# Fitting a minibinder to the response regulator inhibitor for the tor operon

The starting design is a helical minibinder of 83 residues, and its target is the response regulator inhibitor for the tor operon. As modelled, the binder has no settled way of sitting on this protein.

Target sequence: MQHELQPDSLVDLKFIMADTGFGKTFIYDRIKSGDLPKAKVIHGRARWLYRDHCEFKNKLLSRANG

Starting binder sequence: MSKREFYRALKEIIEENPGLPVSVIRREIDNLTKEFLGPEFDPASIQARTGMSDEELQAFATANMDFEDDPEYFLNWLRRQLA

The two are predicted to dock like this:
Amino acid sequence: MQHELQPDSLVDLKFIMADTGFGKTFIYDRIKSGDLPKAKVIHGRARWLYRDHCEFKNKLLSRANG
Amino acid sequence: MSKREFYRALKEIIEENPGLPVSVIRREIDNLTKEFLGPEFDPASIQARTGMSDEELQAFATANMDFEDDPEYFLNWLRRQLA
């Protein structure tokens, strides 16, 4: 059974890489630029809110101007 | 346990078990990490408990996340903390 993602769902780096098609270096650079917020660290593992990931994608898409 | 003792224990788990499956090693890393960082997730509580700044915690979480794909990266990161 596949769970639907909610805005407050947590995703990891592998999810962000798969969903955007970009690698680790690109994503870390986007954190440095502020386009993606810094991870939350939960039990030593990095997580992002799904809504923040989606806003990140929207920023990328708007710059690509369709 | 001190931050330095924590990093040393993680390094030893990896170095002393080269024949173990990654999933077994990952489980040991996660268990020790959970014990060391404690039950709170906010950076201020973690810093008070462990001495890790938010910047150091972010760097640790990034290196720790890569273990399954690049164990040498995490091991080398630990070595740099202990140097």
């Amino acid at each position: 059974m596949q769970h639907e993602l909610q805005p407050d769902s947590l995703v990891d780096l592998k999810f962000i890489m798969a969903d955007t098609g970009f690698g680790k270096t690109f994503i870390y650079d986007r954190i440095k630029s502020g386009d993606l917020p810094k991870a939350k660290v939960i039990h030593g593992r990095a997580r992002w809110l799904y809504r923040d990931h989606c806003e990140f994608k929207n920023k990328l898409l708007s710059r690509a101007n369709g | 346990m001190s931050k330095r003792e924590f990093y040393r224990a993680l390094k030893e788990i990896i170095e002393e078990n080269p024949g173990l499956p990654v999933s077994v090693i990952r489980r040991e890393i996660d268990n020790l990490t959970k014990e060391f960082l404690g039950p709170e997730f906010d950076p201020a509580s973690i810093q008070a408990r462990t001495g890790m700044s938010d910047e150091e915690l972010q760097a640790f979480a990034t290196a720790n996340m890569d273990f399954e794909d690049d164990p040498e990266y995490f091991l080398n990161w630990l070595r740099r903390q202990l140097a």

All structures and outcomes here come from computation, not from experiment. Each mutant adds one or more swaps to the running best, which at first is the starting design, and is compared with it.

## 1. Phe60Glu

Carrying Phe60Glu, the binder is predicted to bind less well than the running best. The swap trades an aromatic ring on helix 4 for a carboxylate. Neither version docks reliably, so contacts cannot explain the decline.

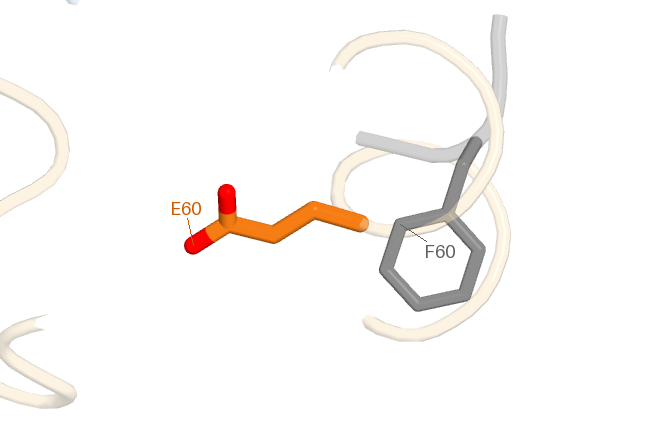
Phe60Glu, with the old binder laid onto the new pose, the old side chain gray and the new one orange; target residues, otherwise blue, are too distant to be drawn. Here and below, any dashes link polar atoms that lie close in one sampled model; the discussion ignores those that don't recur across predictions.

## 2. Asp66Leu

All told, the Asp66Leu mutant is expected to bind the target more weakly. Helix 4 gives up a negative charge for a hydrophobic side chain, and the binder's placement remains uncertain. Asp66 stays.

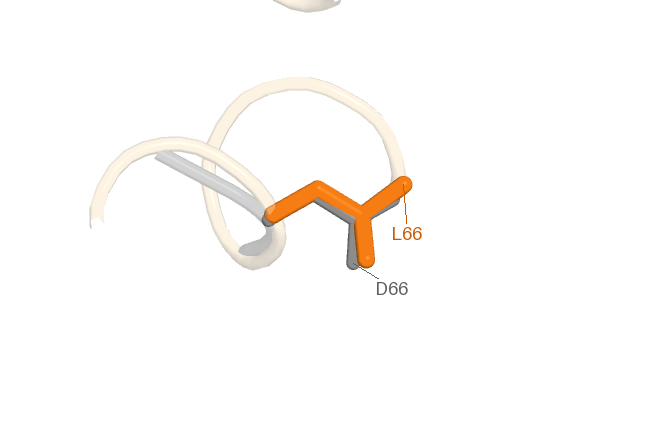
Asp66Leu, with the old binder overlaid on the new pose and no target residue near enough to draw.

## 3. Phe60Gln

If Phe60Gln is introduced, the computed verdict for binding is impairment. A neutral amide loses to phenylalanine just as the acid does. This may reflect a use for the hydrophobic ring, but there is no dependable pose to show one.

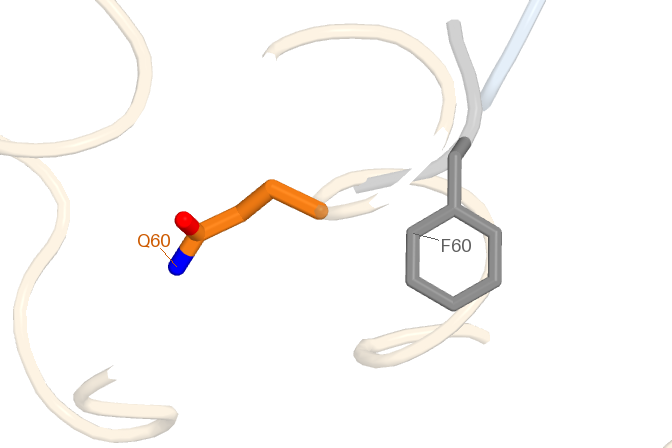
Phe60Gln, with the old binder superimposed on the new pose and no target residue within drawing range.

## 4. Arg26His/Asp30Gly/Leu57Lys

With Arg26His/Asp30Gly/Leu57Lys, the binder falls behind the running best in predicted binding. Two charged residues on helix 2 are replaced, and a leucine on helix 4 becomes basic. The complex is still ill defined, and no single swap can be blamed.

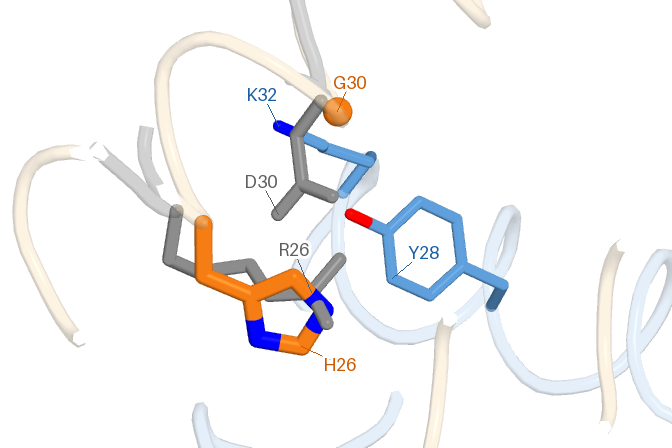
Arg26His and Asp30Gly with target Tyr28 and Lys32, the old binder laid onto the new pose.

## 5. Leu37Tyr

Overall, the Leu37Tyr mutant is modelled as the weaker binder. A larger, aromatic side chain on helix 2 leaves the docking unresolved, so there are no trustworthy contacts to interpret. The starting design remains the running best.

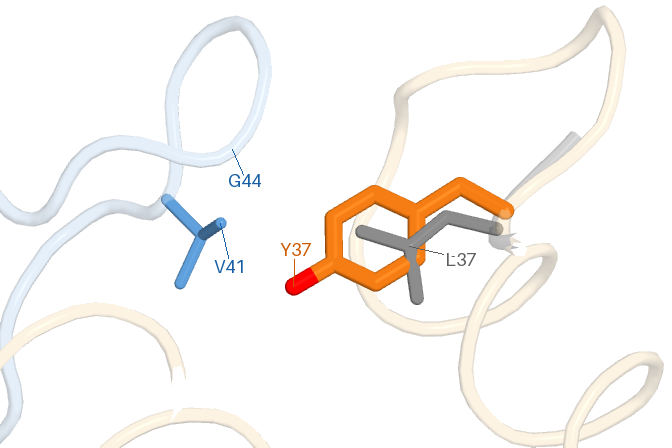
Leu37Tyr with target Val41 and Gly44, the old binder overlaid on the new pose.

## 6. Thr62Phe

If Thr62Phe is introduced, the predicted result is a large improvement in binding. The binder now takes a definite pose. The new ring on helix 4 nestles among target Leu13, Lys24, Tyr28, Ile31 and Trp48, and the residue also makes a backbone hydrogen bond to target Lys24.

These aromatic and aliphatic groups offer a largely nonpolar surface, which a phenyl ring can cover more fully than a small, polar threonine. Burying it probably anchors the binder. This mutant becomes the running best.

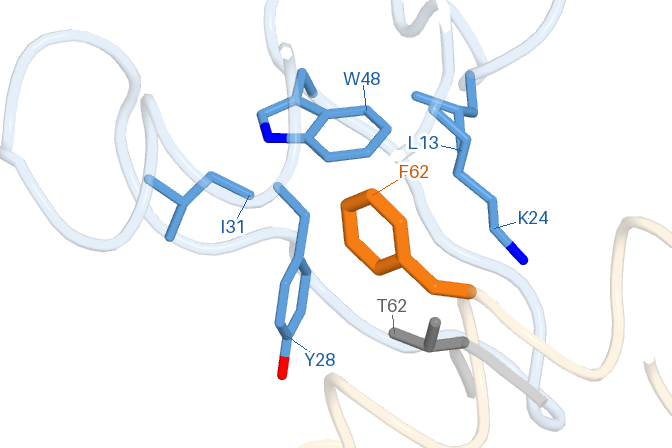
Thr62Phe with target Leu13, Lys24, Tyr28, Ile31 and Trp48.

## 7. Thr33Ser

Carrying Thr33Ser, the binder is impaired in computed binding relative to the running best. On helix 2, threonine grazes target His43 and Gly44, whereas serine brushes only His43. Binder Arg26 gains contact with target Arg45, but binder Gln58, Phe62 and Met65 part from target Ala39, Leu13 and Lys14, respectively. Removing a methyl group seems to shift the seating of helix 4, and the swap is set aside.

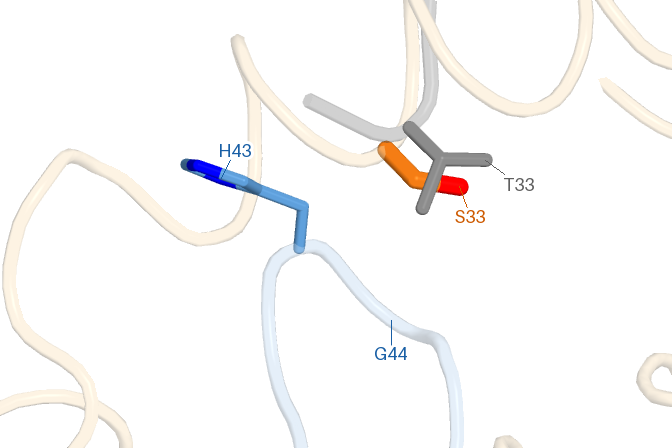
Thr33Ser with target His43 and Gly44.

## 8. Phe62Asp

All told, the Phe62Asp mutant is predicted to bind more weakly. Aspartate forms a salt bridge with target Lys24 and both touches and hydrogen-bonds to target Tyr28, but the ring's contacts with target Leu13, Ile31 and Trp48 disappear. The polar bonds apparently do not repay the lost nonpolar burial, so Phe62 is kept.

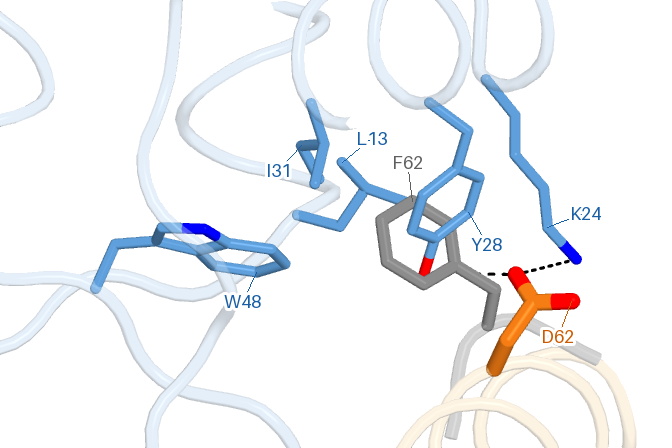
Phe62Asp with target Leu13, Lys24, Tyr28, Ile31 and Trp48.

## 9. Phe41His

If Phe41His is introduced, binding is expected to suffer. Either ring, projecting from a binder loop, lies against target Ile42 and His43, although the mutant loses the contact between binder Met65 and target Lys14. The smaller, more polar imidazole may be a poorer partner for isoleucine. Phe41 stays.

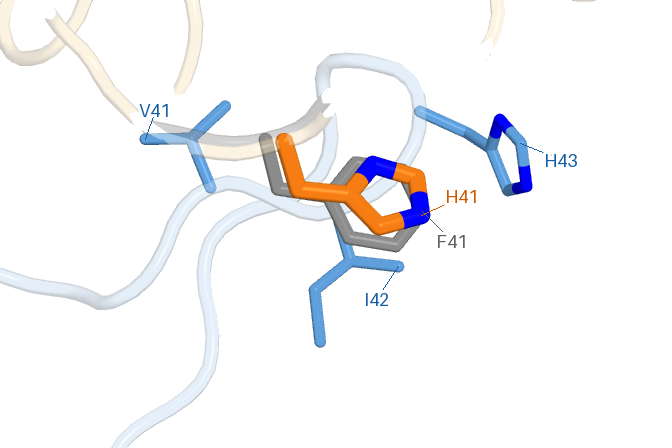
Phe41His with target Val41, Ile42 and His43.

## 10. Met65Asp

Carrying Met65Asp, the binder improves on the running best in predicted binding. Methionine on helix 4 rests against target Leu13 and Lys14. Aspartate instead lies against target Arg45, forms a salt bridge with it and hydrogen-bonds to the backbone of target Ala46. Binder Phe62 picks up target Ala46 while leaving Leu13 and Lys24, and binder Asp66 also sits less closely against that lysine.

A short carboxylate seems well suited to this target strand, where it can engage a positive charge and the main chain together. The swap is carried forward.

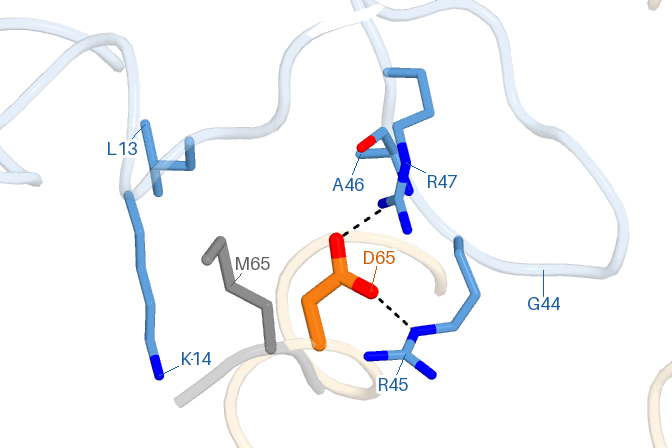
Met65Asp with target Leu13, Lys14, Gly44, Arg45, Ala46 and Arg47.

## 11. Arg26Glu

On balance, the Arg26Glu mutant is computed to bind far more weakly. Binder Arg26, on helix 2, lies against target Arg45 despite their like charges, and glutamate turns that encounter into a salt bridge. However, binder Asp65 loses its own bridge to Arg45 and ends up bonded to the backbone of target Leu13, near the negative charge of target Asp12. Binder Phe62 also leaves target Ala46.

The new acid appears to compete for an arginine that is already usefully paired. Arg26 is retained.

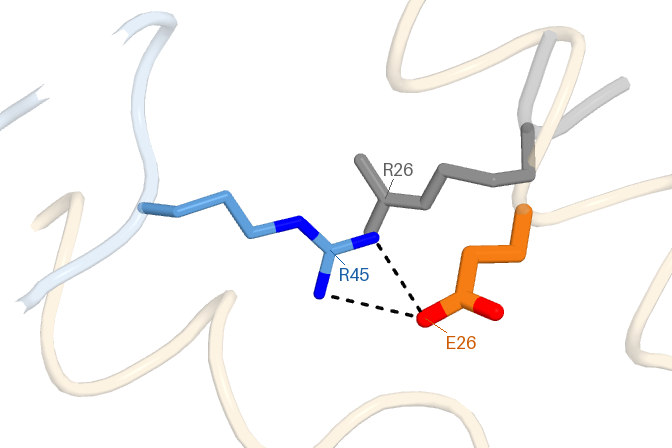
Arg26Glu with target Arg45.

## 12. Lys34His

If Lys34His is introduced, the modelled verdict is weaker binding. Lysine on helix 2 leans on target His43, and histidine keeps that contact while adding a hydrogen bond. The contacts do not account for the decline, and Lys34 stays.

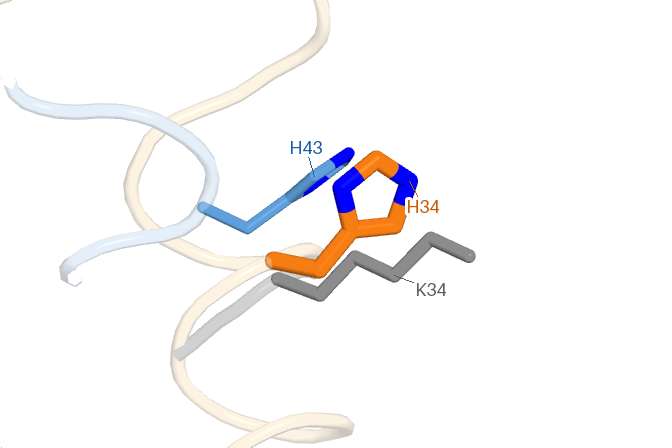
Lys34His with target His43.

## 13. Glu68Tyr

With Glu68Tyr, the binder is expected to hold the target less firmly than the running best does. Glutamate on helix 4 only just reaches target Arg45, and tyrosine finds no lasting partner. Even a loosely placed acid may help by attracting the arginine from a distance. The swap is dropped.

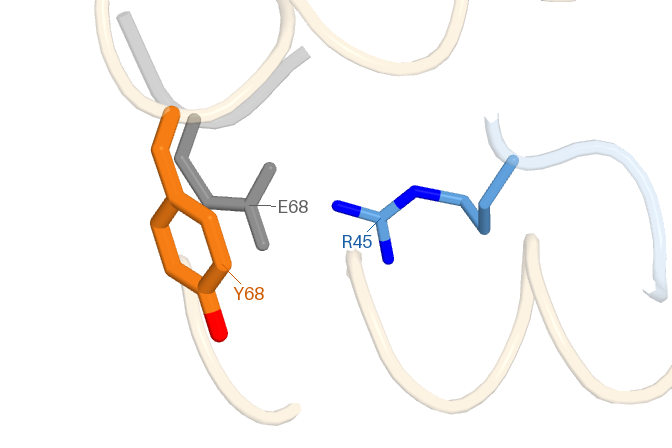
Glu68Tyr with target Arg45.

## 14. Asp66Glu

All told, the Asp66Glu mutant is predicted to bind more strongly. Both acids form a salt bridge from helix 4 to target Lys24, but in the mutant binder Glu68 also bridges to target Arg45. The extra methylene plausibly gives the helix enough slack to satisfy both pairs. This is the new running best.

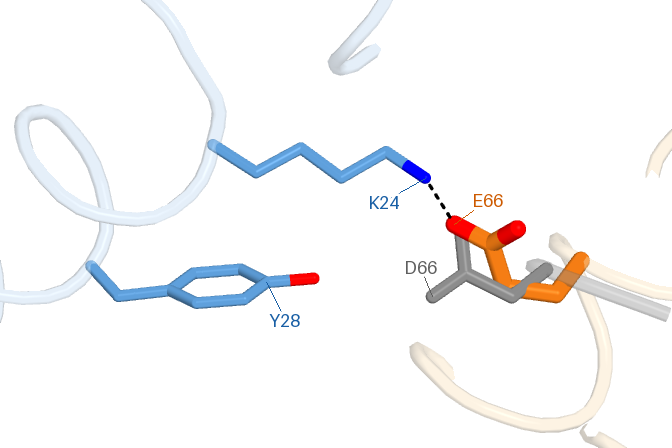
Asp66Glu with target Lys24 and Tyr28.

## 15. Gln58Trp

If Gln58Trp is introduced, predicted binding is greatly impaired. Glutamine on helix 4 fits against the target loop at Lys38 and Ala39 and hydrogen-bonds to the Ala39 backbone. Tryptophan touches target Ile31 and Lys38 but gives up Ala39 altogether, while binder Phe60 meets target Gly44. The bulky indole probably cannot reproduce the slender amide's fit to the main chain. Gln58 stays.

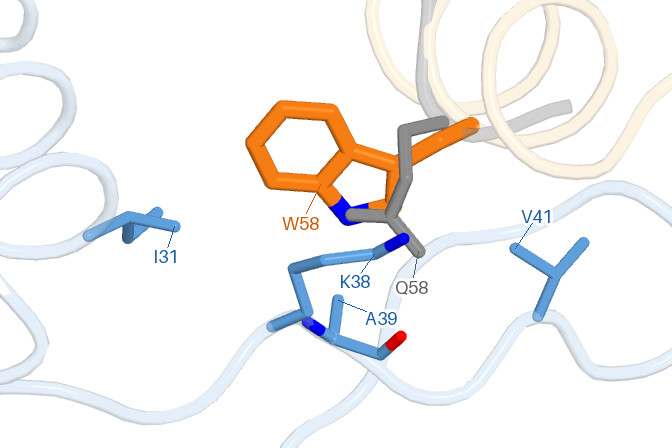
Gln58Trp with target Ile31, Lys38, Ala39 and Val41.

## 16. Leu37Tyr

Carrying Leu37Tyr, now in a docked background, the binder trails the running best in computed binding. Leucine skims target His43 and Gly44, and tyrosine presses on them more fully. Binder Phe60 also reaches target Gly44, and binder Asp65 gains a bridge to target Arg47. In exchange, binder Phe41 and Leu57 separate from target Ile42 and Val41, respectively. Those hydrophobic contacts may be worth more than the gains, and leucine is kept.

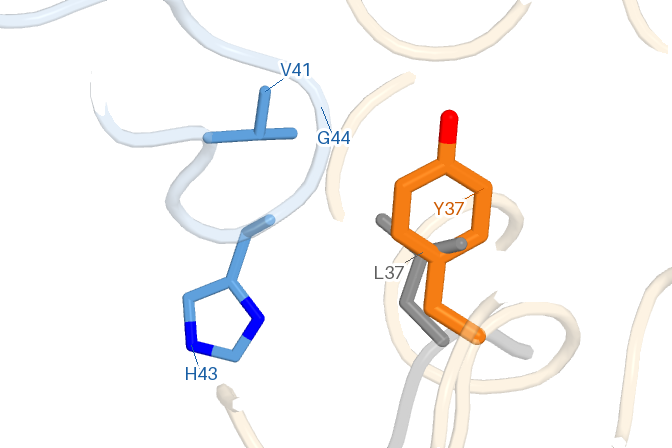
Leu37Tyr with target Val41, His43 and Gly44.

## 17. Thr33Ser/Asp54Glu/Glu68Asp

Taken as a whole, the Thr33Ser/Asp54Glu/Glu68Asp mutant is expected to bind more strongly. On helix 4, Glu54 preserves the salt bridge to target Lys38 and adds close packing with it, while Asp68 maintains the bridge to target Arg45. Binder Ser33 lacks threonine's light contact with target Gly44, which binder Phe60 now meets.

The longer reach at position 54 could contribute, but no swap can be credited separately, and Thr33Ser alone is unfavorable in an earlier background. All three are carried forward.

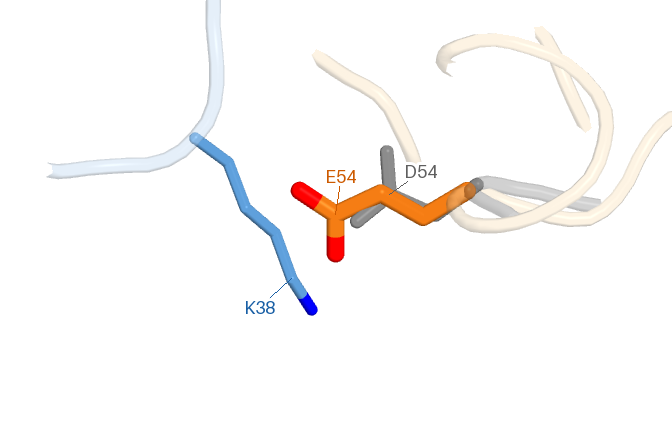
Asp54Glu with target Lys38.

## 18. Leu57Asp/Asn64Gly/Asp65Gln

If Leu57Asp/Asn64Gly/Asp65Gln is introduced, the computed verdict for binding is severe impairment. In the running best, binder Leu57 covers target Val41, binder Asn64 hydrogen-bonds to the backbone of target Gly44, and binder Asp65 engages target Arg45 and Ala46. The mutant no longer has a well-defined pose. Losing these side chains together probably unseats helix 4, which glycine may also destabilize, but their shares cannot be separated. The swaps are discarded.

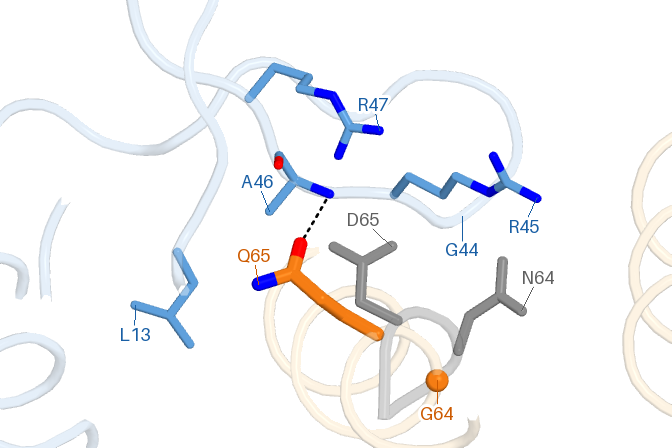
Asp65Gln and Asn64Gly with target Leu13, Gly44, Arg45, Ala46 and Arg47.

## 19. Arg26Leu

Carrying Arg26Leu, the binder is predicted to bind less well than the running best. Leucine removes the like charge beside target Arg45 but makes only glancing contact with that residue, which binder Ala61 now touches. Since glutamate also fares worse here, the binder's long arginine may help position Arg45 for the neighboring acids. Arg26 stays.

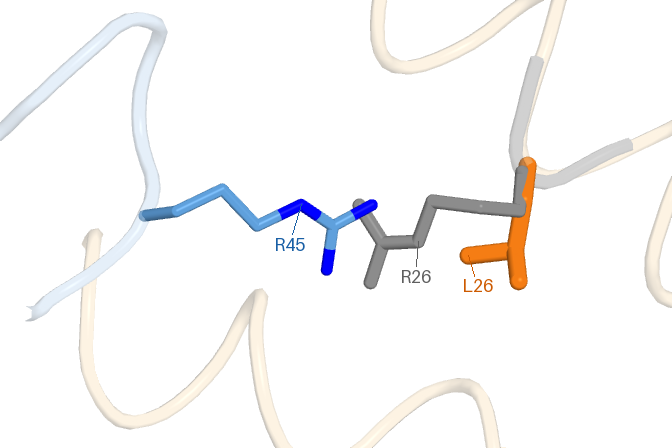
Arg26Leu with target Arg45.

## The resulting design

The best design overall is mutant 17, which differs from the start by Thr33Ser/Asp54Glu/Thr62Phe/Met65Asp/Asp66Glu/Glu68Asp. It has a confidently modelled interface and is predicted to bind far better than the starting design.

Final binder sequence: MSKREFYRALKEIIEENPGLPVSVIRREIDNLSKEFLGPEFDPASIQARTGMSEEELQAFAFANDEFDDDPEYFLNWLRRQLA

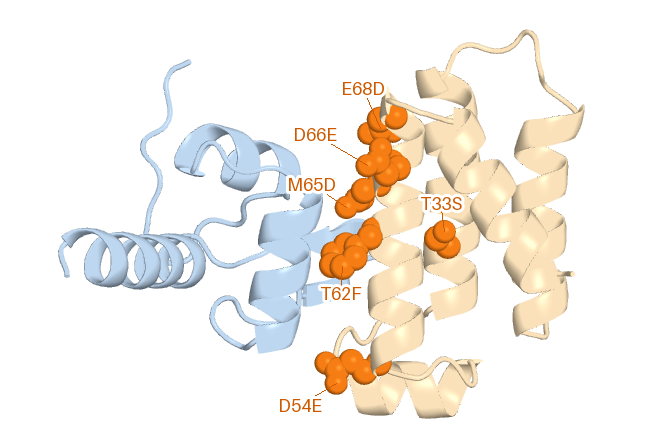
The whole final complex, with the target pale blue, the binder pale orange and the side chains that differ from the start as orange spheres.

## What this target wants from a binder

The predictions favor an interface carried by binder helix 4, with an aromatic anchor at position 62. In the final pose, this phenylalanine sits against target Tyr28, Ala46 and Trp48. Binder Leu57 and Ala61 extend the nonpolar contact to target Val41, and binder Phe41 covers target Ile42 and His43 from a loop. Modestly sized polar side chains suit the target's accessible backbone: binder Gln58, Asn64 and Asp65 bond to target Ala39, Gly44 and Ala46, respectively.

Around this core, the predictions favor acids of suitable reach facing the target's basic residues. Binder Glu54 pairs with target Lys38, binder Glu66 with target Lys24, and binder Asp69 with target Lys14, while binder Asp30, Asp65 and Asp68 gather around target Arg45.

On the binder, they disfavor an acid in place of the anchor, histidine at position 34 or 41, and bulky aromatics at 37, 58 or 68. They also disfavor replacing Arg26 with glutamate or leucine, despite its apparent charge conflict. In these models, a new salt bridge or a larger contact is a poor bargain when it displaces the interactions that already seat helix 4.